Interviewer: The target is a twitching motility family protein from Enterobacterales, possibly just one domain of it: MLATLHTRGAAQAVERLVDSFPAQEKDPVRNQLAGSLRAVLSQKLEVDKQEGRVALFELLINTPAVGNLIREGKTHQLPHVIQTGQQVGMLTFQQSYQQRVGEGRL

The starting design is an 82-residue minibinder: EEDIVVIIIPANKGKKRKNGSPGFRVYFFDPNGDIEELDFDPEEEEETLRTLREAARPLSEEALKLLKRLARRFAREEFELD

This is the structural model for those sequences.
């Protein structure tokens, strides 16, 4: 469970995408993503109190700050930017979980 | 339980769909690292939802609504920039 949360977040998805390219291509890929990426949405399903499924989300929006971090290869700083970016629509899994608790689903 | 990651990038050079809306490329990552690329058209909701369901399992109804809302937001921004 803990490993799944760490490896499948929106920040990790960006890092994984860059890592799929050869080292010589990583800087061009970072620059391209910084300019063209619009969003990364991560979904995971949890069992709710009624034994159905409820979705949790992590949403990264490519703001200028996010783009700079991607371009510079500082994807490890993305989780903090997501956490503090609720006003532009960003959301961490933890924040999504709290929303579900407030709804009585979890 | 499968985790799903959706990456949204505008279609190359702002290419528009037949109905005039900007298109988006949507990439799905599954836990095994496979990537699937799809065209996403926020103006063709029913076709887009069907395509997303076929490509990404299990994508929730909430995720589909969120993707639609994001696509409309981004289409508005692309229209204003171009």
């Amino acid at each position: 469970m803990l490993a799944t949360l760490h490896t499948r977040g929106a920040a990790q998805a960006v890092e994984r995408l860059v890592d799929s390219f050869p080292a010589q291509e990583k800087d061009p890929v970072r620059n391209q993503l910084a300019g063209s990426l619009r969003a990364v949405l991560s979904q995971k399903l949890e069992v709710d109190k009624q034994e159905g499924r409820v979705a949790l989300f992590e949403l990264l929006i490519n703001t200028p700050a996010v783009g700079n971090l991607i371009r510079e290869g500082k994807t490890h700083q993305l989780p903090h930017v997501i956490q503090t970016g609720q006003q532009v629509g960003m959301l961490t899994f933890q924040q999504s979980y709290q929303q579900r608790v407030g709804e009585g689903r979890l | 339980e499968e985790d799903i990651v959706v990456i949204i990038i505008p279609a190359n050079k702002g290419k528009k769909r037949k109905n005039g809306s900007p298109g988006f490329r949507v990439y799905f990552f599954d836990p095994n690292g496979d990537i699937e690329e799809l065209d996403f058209d926020p103006e063709e909701e029913e076709e887009t939802l069907r395509t997303l369901r076929e490509a990404a399992r299990p994508l929730s109804e909430e995720a589909l609504k969120l993707l639609k809302r994001l696509a409309r937001r981004f289409a508005r921004e692309e229209f204003e920039l171009d």

Where does it sit?

Designer: Its first strand pairs with the target strand running from Arg38 to Gln43. Its second strand meets target Leu17, and its second helix lies across target Leu41, Phe57 and Leu59. Every structure and binding outcome here is computed, not measured.

Interviewer: The first round is Pro10Thr + Leu66Met. The proline grazes target Ser36 and Arg38, and the leucine rests on target Leu41. Are these swaps likely to harm binding?

Designer: No, they are predicted to help, and this becomes the incumbent. Thr10 settles against target Ser36 and Leu37, while Met66 reaches both Leu41 and Phe57. Threonine suits a strand better than proline, and methionine is longer and flexible, so either could be responsible.

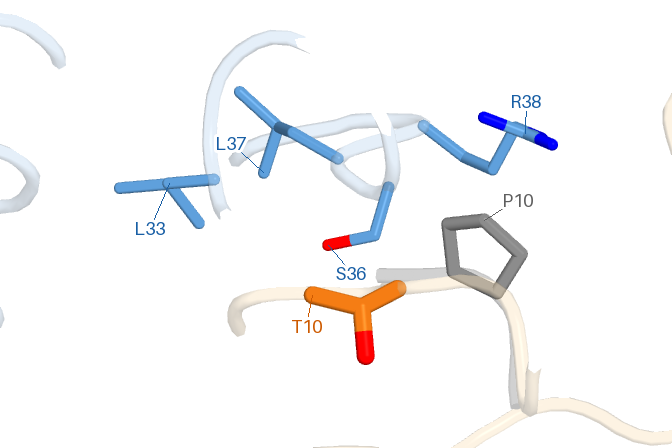
Pro10Thr near target Ser36, Leu37 and Arg38, with the old binder laid onto the new pose, the old side chain gray, the new orange and the target's residues blue. Only one of the repeated predictions is pictured each time, with dashes for its possible hydrogen bonds; a bond that most other predictions lack is treated as absent in the text.

Interviewer: Next is Ile9Arg + Ala11Glu + Glu78Pro. Ile9 pairs its backbone with target Arg38 and Ala39, Ala11 with Ser36, and Glu78 forms a salt bridge to Arg38. Might this bind more poorly?

Designer: Yes, poorer binding is expected. Arg9 turns to target Ser36 and Leu37, and the other two lose contact. The pose shifts and the strands pair differently, which probably costs affinity.

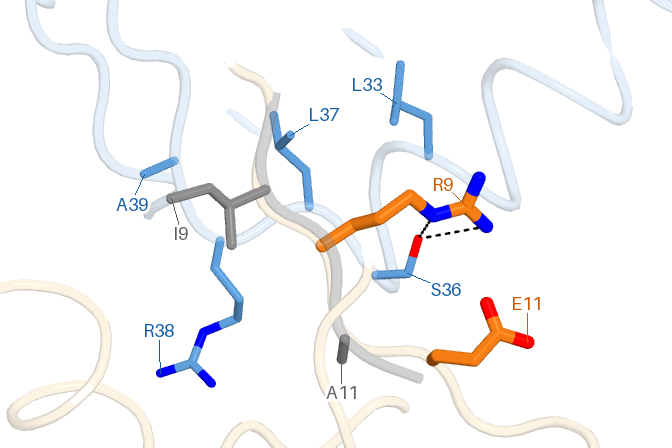
Ile9Arg + Ala11Glu beside target Ser36 through Ala39.

Interviewer: Take Val6Thr + Phe29Ile + Leu59Phe. The old residues touch target Ala13, Arg16 and, faintly, Gln43, respectively. With only these differences, would binding stay the same?

Designer: No, predicted binding increases, and all three carry forward. Thr6 keeps target Ala13 and hydrogen-bonds to Ser42, Ile29 covers Ala13 as well as Arg16, and Phe59 remains peripheral. Threonine offers valine's shape plus a hydroxyl, a plausible benefit, though no swap is isolated.

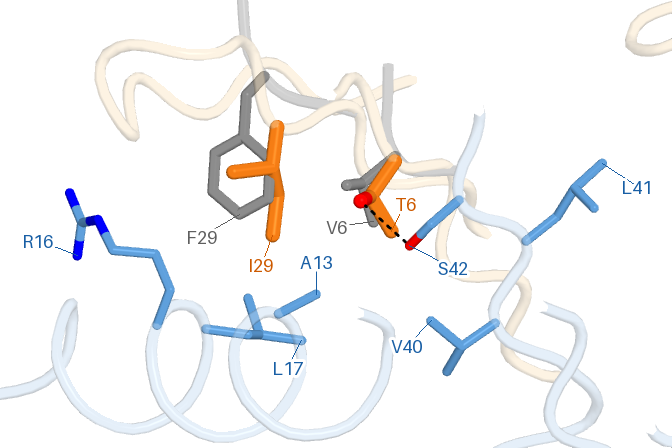
Val6Thr + Phe29Ile with target Ala13, Arg16 and Ser42.

Interviewer: In Glu2His + Ile4Thr, the glutamate touches target Met1, and the isoleucine touches target Arg8, Lys44 and Phe93. Is the effect enhancing, neutral or detrimental?

Designer: Neutral, as modelled, so the incumbent stays. His2 skims target Leu5 and His6, and Thr4 retains only Phe93. The lost contacts seem to matter little.

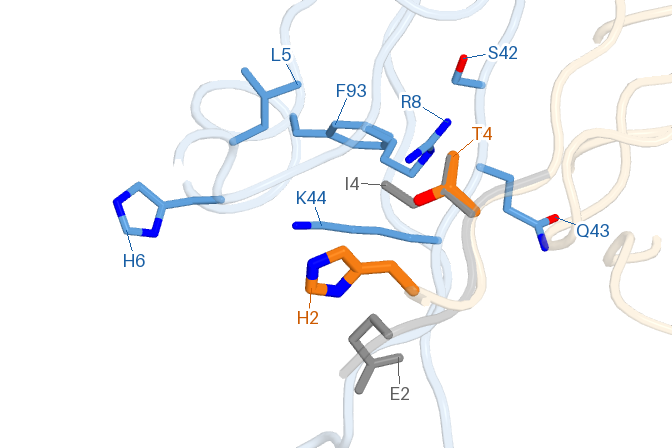
Glu2His + Ile4Thr near target His6, Arg8, Lys44 and Phe93.

Interviewer: Now Ile9Thr + Tyr27Asn + Glu62Asp. Ile9 pairs with the target strand, Tyr27 lies on target Leu17, and Glu62 contacts target Phe57 and Arg100. Is harm likely?

Designer: Yes, a large loss is predicted. Thr9 still pairs and Asp62 keeps the salt bridge, but Asn27 leaves target Leu17. Uncovering that hydrophobic side chain may be part of the cost.

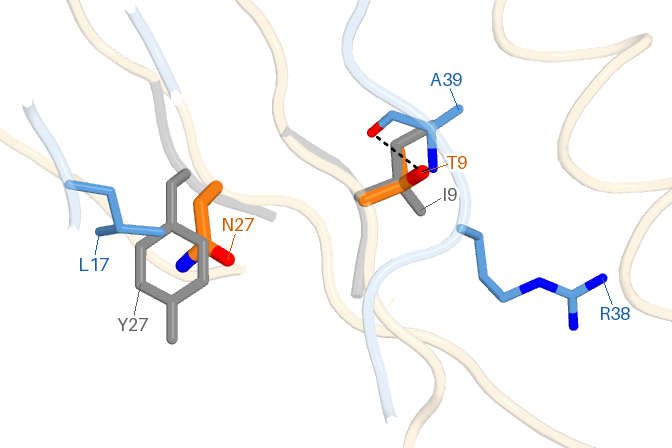
Ile9Thr + Tyr27Asn with target Leu17, Arg38 and Ala39.

Interviewer: What about Tyr27His + Phe59Gly + Ala63Ile? Tyr27 covers target Leu17, Phe59 brushes target Gln43, and Ala63 sits on target Phe57. Should we expect weaker binding?

Designer: Yes, it should be weaker. His27 keeps target Leu17, Gly59 bonds to Gln43, and Ile63 spreads across Leu41, Gln43 and Phe57. However, binder Pro58 and Ser60 lose their backbone bonds to Gln43. Extra bulk or glycine's flexibility may disturb that loop.

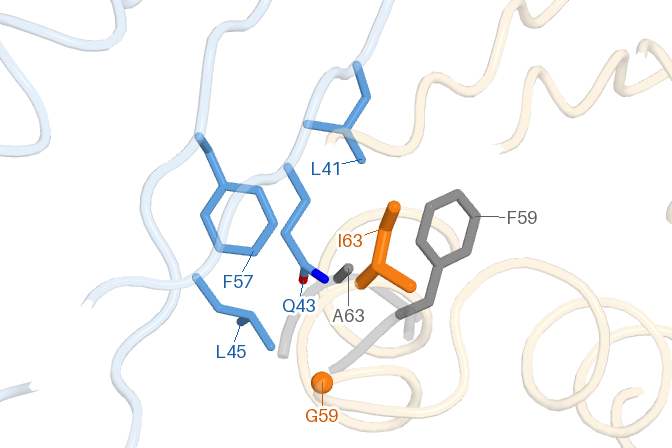
Phe59Gly + Ala63Ile beside target Leu41, Gln43 and Phe57.

Interviewer: Consider Glu2Phe + Ile8Phe + Pro31Tyr. Glu2 touches target Met1, Ile8 nestles among target Ala13, Leu17 and Val40, and Pro31 has no steady partner. Would binding hold level?

Designer: No, it falls steeply in the prediction. Phe2 and Tyr31 find no partners. Phe8 adds target Val14 and Leu37, but binder Thr6 and Tyr27 lose their packing on Ser42 and Leu17. The ring may be too big, displacing its neighbours.

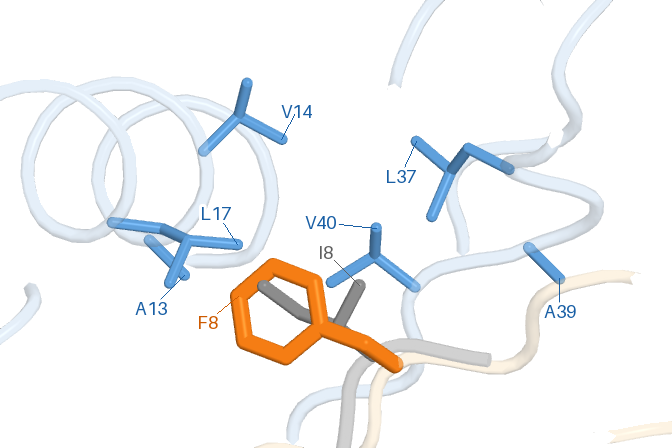
Ile8Phe among target Ala13, Val14, Leu17, Leu37 and Val40.

Interviewer: Then Glu1Lys + Ile29Thr + Glu62Ser. Glu1 grazes target Arg8, Ile29 covers target Ala13 and Arg16, and Glu62 meets target Phe57 and Arg100. How would you classify it?

Designer: As detrimental to predicted affinity. Lys1 and Thr29 make no lasting contact, and Ser62 keeps target Phe57 but drops the salt bridge. Lost hydrophobic cover and lost charge pairing could both contribute.

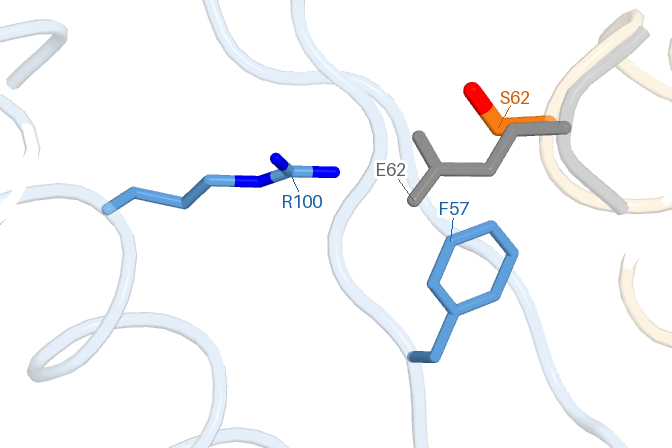
Glu62Ser with target Phe57 and Arg100.

Interviewer: Next, Ala11Leu + Pro58Gly + Ser60Thr. Ala11 pairs with target Ser36, while the other two hydrogen-bond to target Gln43. Is this likely to hurt?

Designer: No, a benefit is predicted, and it becomes the incumbent. Those bonds all survive, Leu11 adds packing on target Arg38, and Thr60 on Gln43. Extra nonpolar surface around preserved hydrogen bonds may explain the gain.

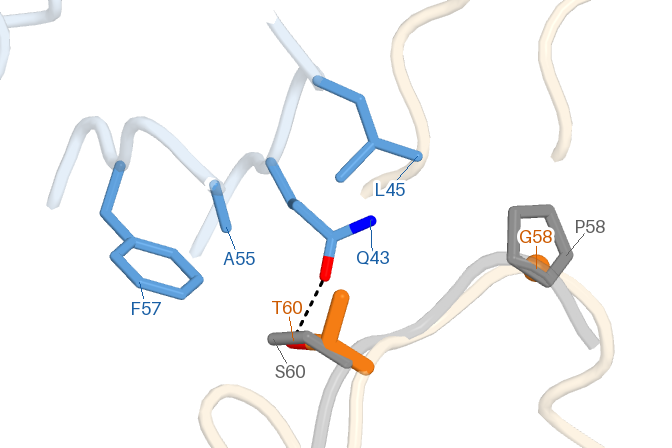
Pro58Gly + Ser60Thr near target Gln43 and Phe57.

Interviewer: With Leu11Phe + Asp30Glu + Pro31Lys, the leucine contacts target Ser36 and Arg38, the aspartate nothing steadily, and the proline skims target His6 and Thr7. Might binding be poorer?

Designer: No, it should be similar, and the incumbent stands. Phe11 keeps leucine's contacts, while Glu30 and Lys31 stay free. Binder Glu78 loses its salt bridge, which may therefore be dispensable.

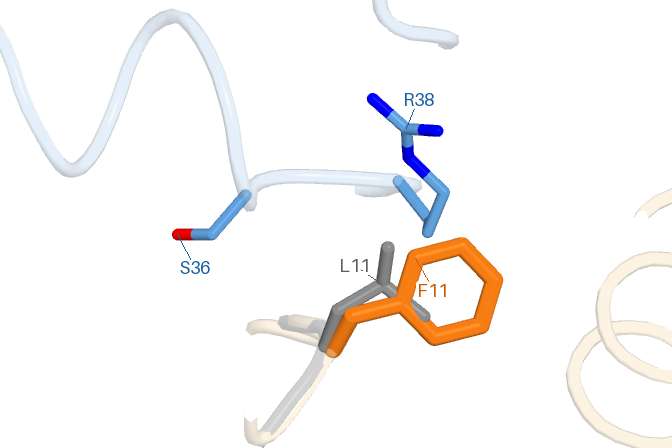
Leu11Phe beside target Ser36 and Arg38.

Interviewer: Suppose Glu1Gln + Gly58Phe + Thr60Asp are the only differences. Glu1 is free, Gly58 bonds to target Gln43, and Thr60 both bonds to it and rests on it. Would binding stay the same?

Designer: Yes, roughly, by prediction, so nothing is adopted. Gln1 is also free, and Phe58 and Asp60 keep the backbone bonds. Threonine's side-chain contacts go, perhaps offset by binder Phe59 settling on target Gln43.

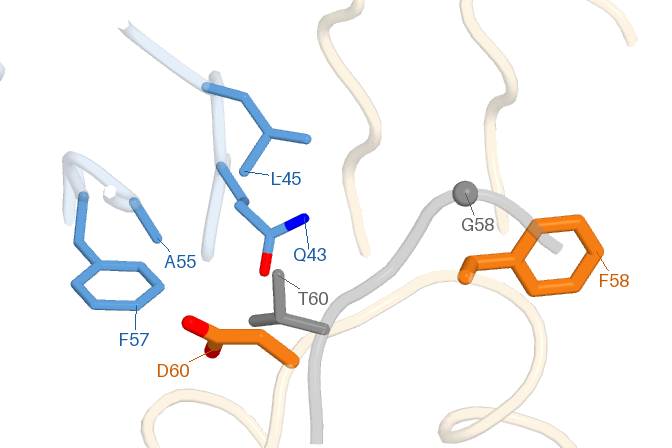
Gly58Phe + Thr60Asp near target Gln43 and Phe57.

Interviewer: Now Asp3Tyr + Ile7Asn + Thr10Val. Asp3 brushes target Gln43 through Leu45, Ile7 pairs with target Leu41, and Thr10 rests on target Ser36 and Leu37. Enhancing, neutral or detrimental?

Designer: Detrimental, in the model. Tyr3 meets target Leu5 and Arg8, Asn7 pairs with Gln43, and Val10 moves to Val40. The strand has slid along the target, apparently into a poorer register.

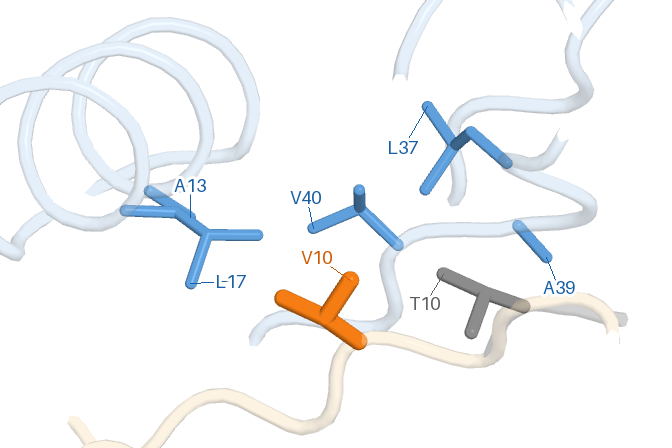
Thr10Val near target Leu37 and Val40, with the old binder laid onto the new pose.

Interviewer: In Val5Ile + Ala63Pro + Phe74Met, the old residues lie against target Gln43, Phe57, and Arg38 with Ala39, respectively. Are the swaps likely to be harmful?

Designer: Yes, the predicted harm is large. Ile5 keeps only its backbone pairing with target Gln43, and Met74 loses Ala39. Pro63 still touches Phe57, but proline could distort the binder's helix.

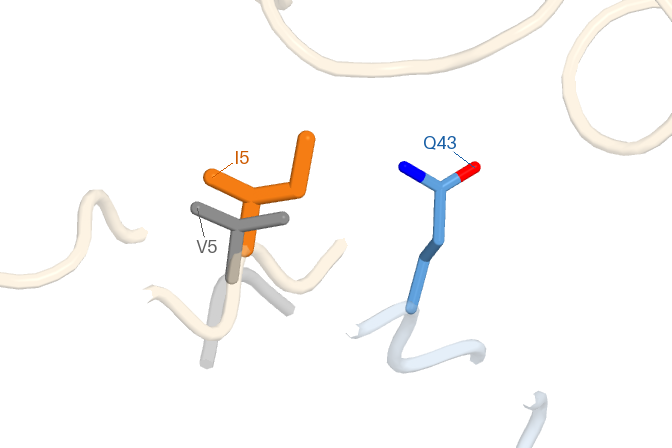
Val5Ile beside target Gln43.

Interviewer: Take Ile7Met + Ala63Leu + Phe74Ser. Ile7 pairs with target Leu41, Ala63 touches target Phe57, and Phe74 spans target Arg38 and Ala39. Would you expect poorer binding?

Designer: Yes, poorer binding is predicted. Met7 holds the pairing, Leu63 adds target Leu41 and Gln43, and Ser74 loses Ala39. As with isoleucine at 63, extra contacts bring no net gain, so that spot may favor something small.

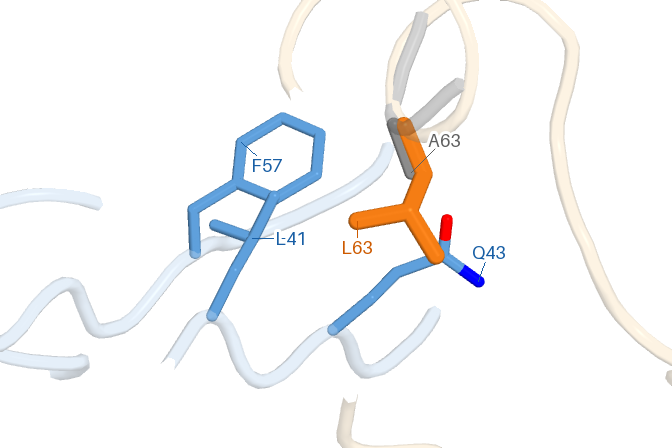
Ala63Leu with target Leu41, Gln43 and Phe57.

Interviewer: What of Ile9Leu + Ile29Thr + Phe74Leu? Ile9 pairs with target Arg38 and Ala39, Phe74 lies over both, and Ile29 covers target Ala13 and Arg16. Would binding be unchanged?

Designer: No, computed binding decreases. Leu9 preserves the pairing, but Thr29 again loses contact and Leu74 misses target Ala39. Thinner packing at either spot could account for it.

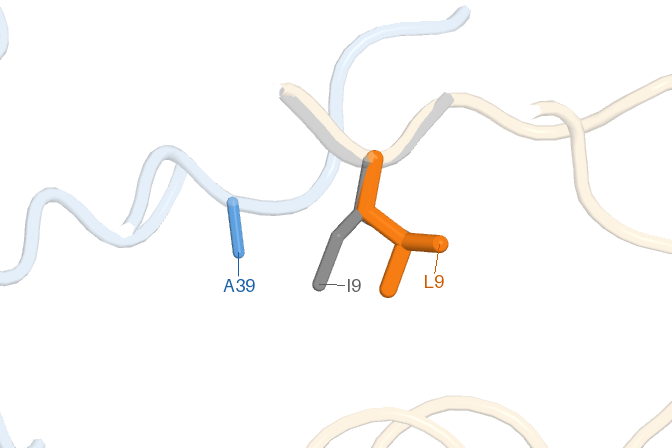
Ile9Leu beside target Ala39.

Interviewer: Next is Pro31Leu + Phe59Met + Phe74Gln. Pro31 grazes target His6 and Thr7, Phe59 grazes target Gln43, and Phe74 covers target Arg38 and Ala39. How does it classify?

Designer: It is predicted to be detrimental. Leu31 is free, Met59 rests on target Gln43, and Gln74 keeps only Arg38. Every replacement at 74 gives up Ala39, suggesting that the broad ring matters, though it is never swapped alone.

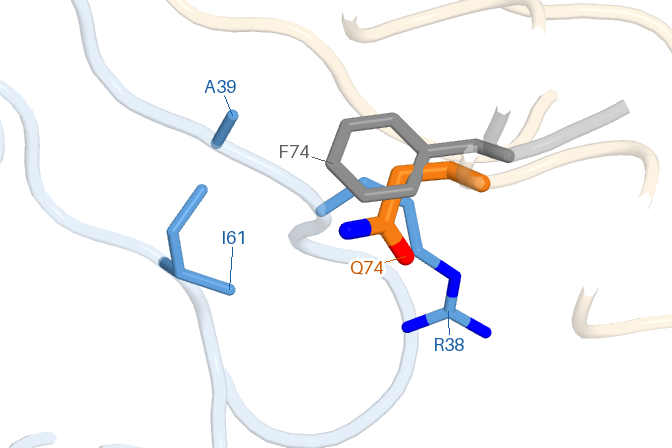
Phe74Gln near target Arg38, Ala39 and Ile61.

Interviewer: Consider Glu2Pro + Ile29Val + Ile35Pro. Glu2 touches target Lys44 near the like-charged Glu46. Both isoleucines touch target Arg16, with Ile29 also on Ala13 and Ile35 on Leu17. Is binding likely to suffer?

Designer: Yes, severely, according to the prediction. Pro2 loses contact, Val29 keeps its partners, and Pro35 trades target Arg16 for Ser20. Proline lacks a backbone NH and may disrupt the binder's third strand.

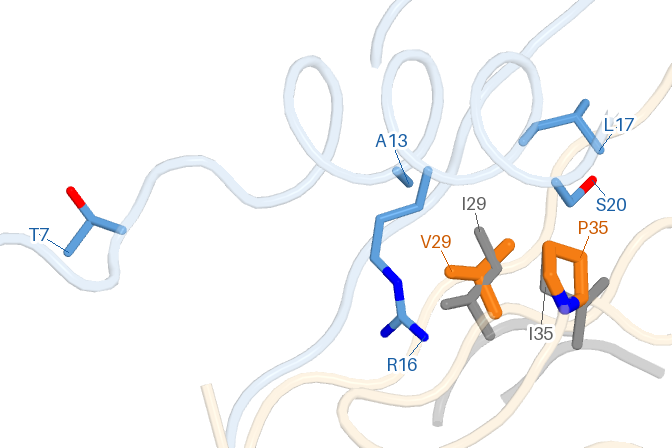
Ile29Val + Ile35Pro with target Ala13, Arg16, Leu17 and Ser20.

Interviewer: In Leu67Ala + Glu80Ala, neither old residue has a steady target contact. Might this bind less well?

Designer: No, similar binding is expected, and the incumbent remains. Ala67 just brushes target Leu41 and Ala80 stays clear, so there seems little to lose.

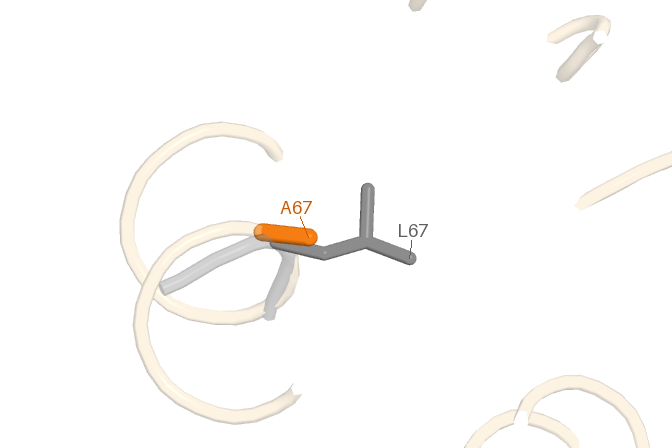
Leu67Ala, with no target residue close enough to draw.

Interviewer: And Glu1His + Glu2Asn? Glu1 is free, while Glu2 sits on target Lys44 near Glu46. Would binding stay level?

Designer: Yes, it is predicted to stay about level. Neither new residue holds a contact. Any relief from charge repulsion may be offset by lost packing, or both may be minor.

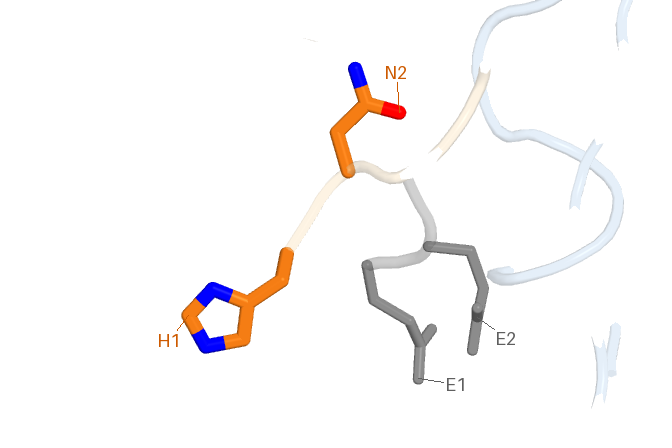
Glu1His + Glu2Asn, with the old binder laid onto the new pose and no target residue close enough to draw.

Interviewer: Which design is best overall?

Designer: The incumbent from round nine, which combines Val6Thr + Pro10Thr + Ala11Leu + Phe29Ile + Pro58Gly + Leu59Phe + Ser60Thr + Leu66Met. It is predicted to bind far better than the start, with a confidently modelled interface.

Its sequence is: EEDIVTIIITLNKGKKRKNGSPGFRVYFIDPNGDIEELDFDPEEEEETLRTLREAARGFTEEALKMLKRLARRFAREEFELD

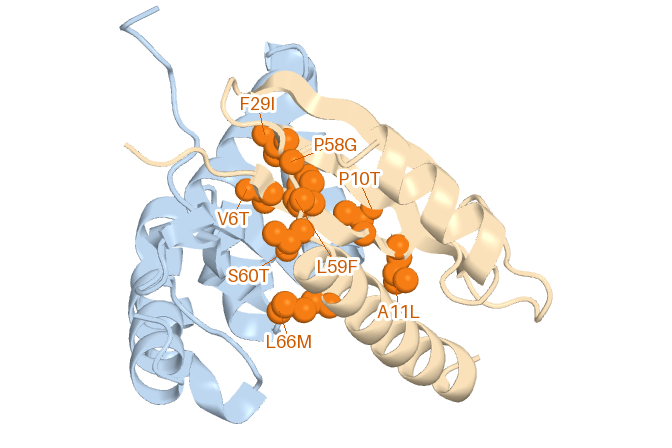
The whole final complex, with the target pale blue, the binder pale orange and side chains that differ from the start as orange spheres.

Interviewer: So what does this target want from a binder?

Designer: The predictions favor a strand, binder positions 5 to 11, paired in register with target Ser36 through Gln43. It carries threonine at 6 and 10, a medium aliphatic side chain at 8, and a larger hydrophobic one at 11. Binder Tyr27, Ile29 and Ile35 cover the target helix at Ala13, Arg16 and Leu17.

On the other side, they favor backbone bonds from binder 58 and 60 to target Gln43, and an acid at 62 facing Arg100. The helix also seems to need a small residue at 63, methionine at 66 over target Leu41 and Phe57, and an aromatic ring at 74 over Arg38 and Ala39. The binder's first two positions look tolerant.

They disfavor register shifts, bulk at 8 or 63, small polar residues at 27 or 29, and proline at 35 or 63. Because the swaps come in groups, each single-position preference remains an inference.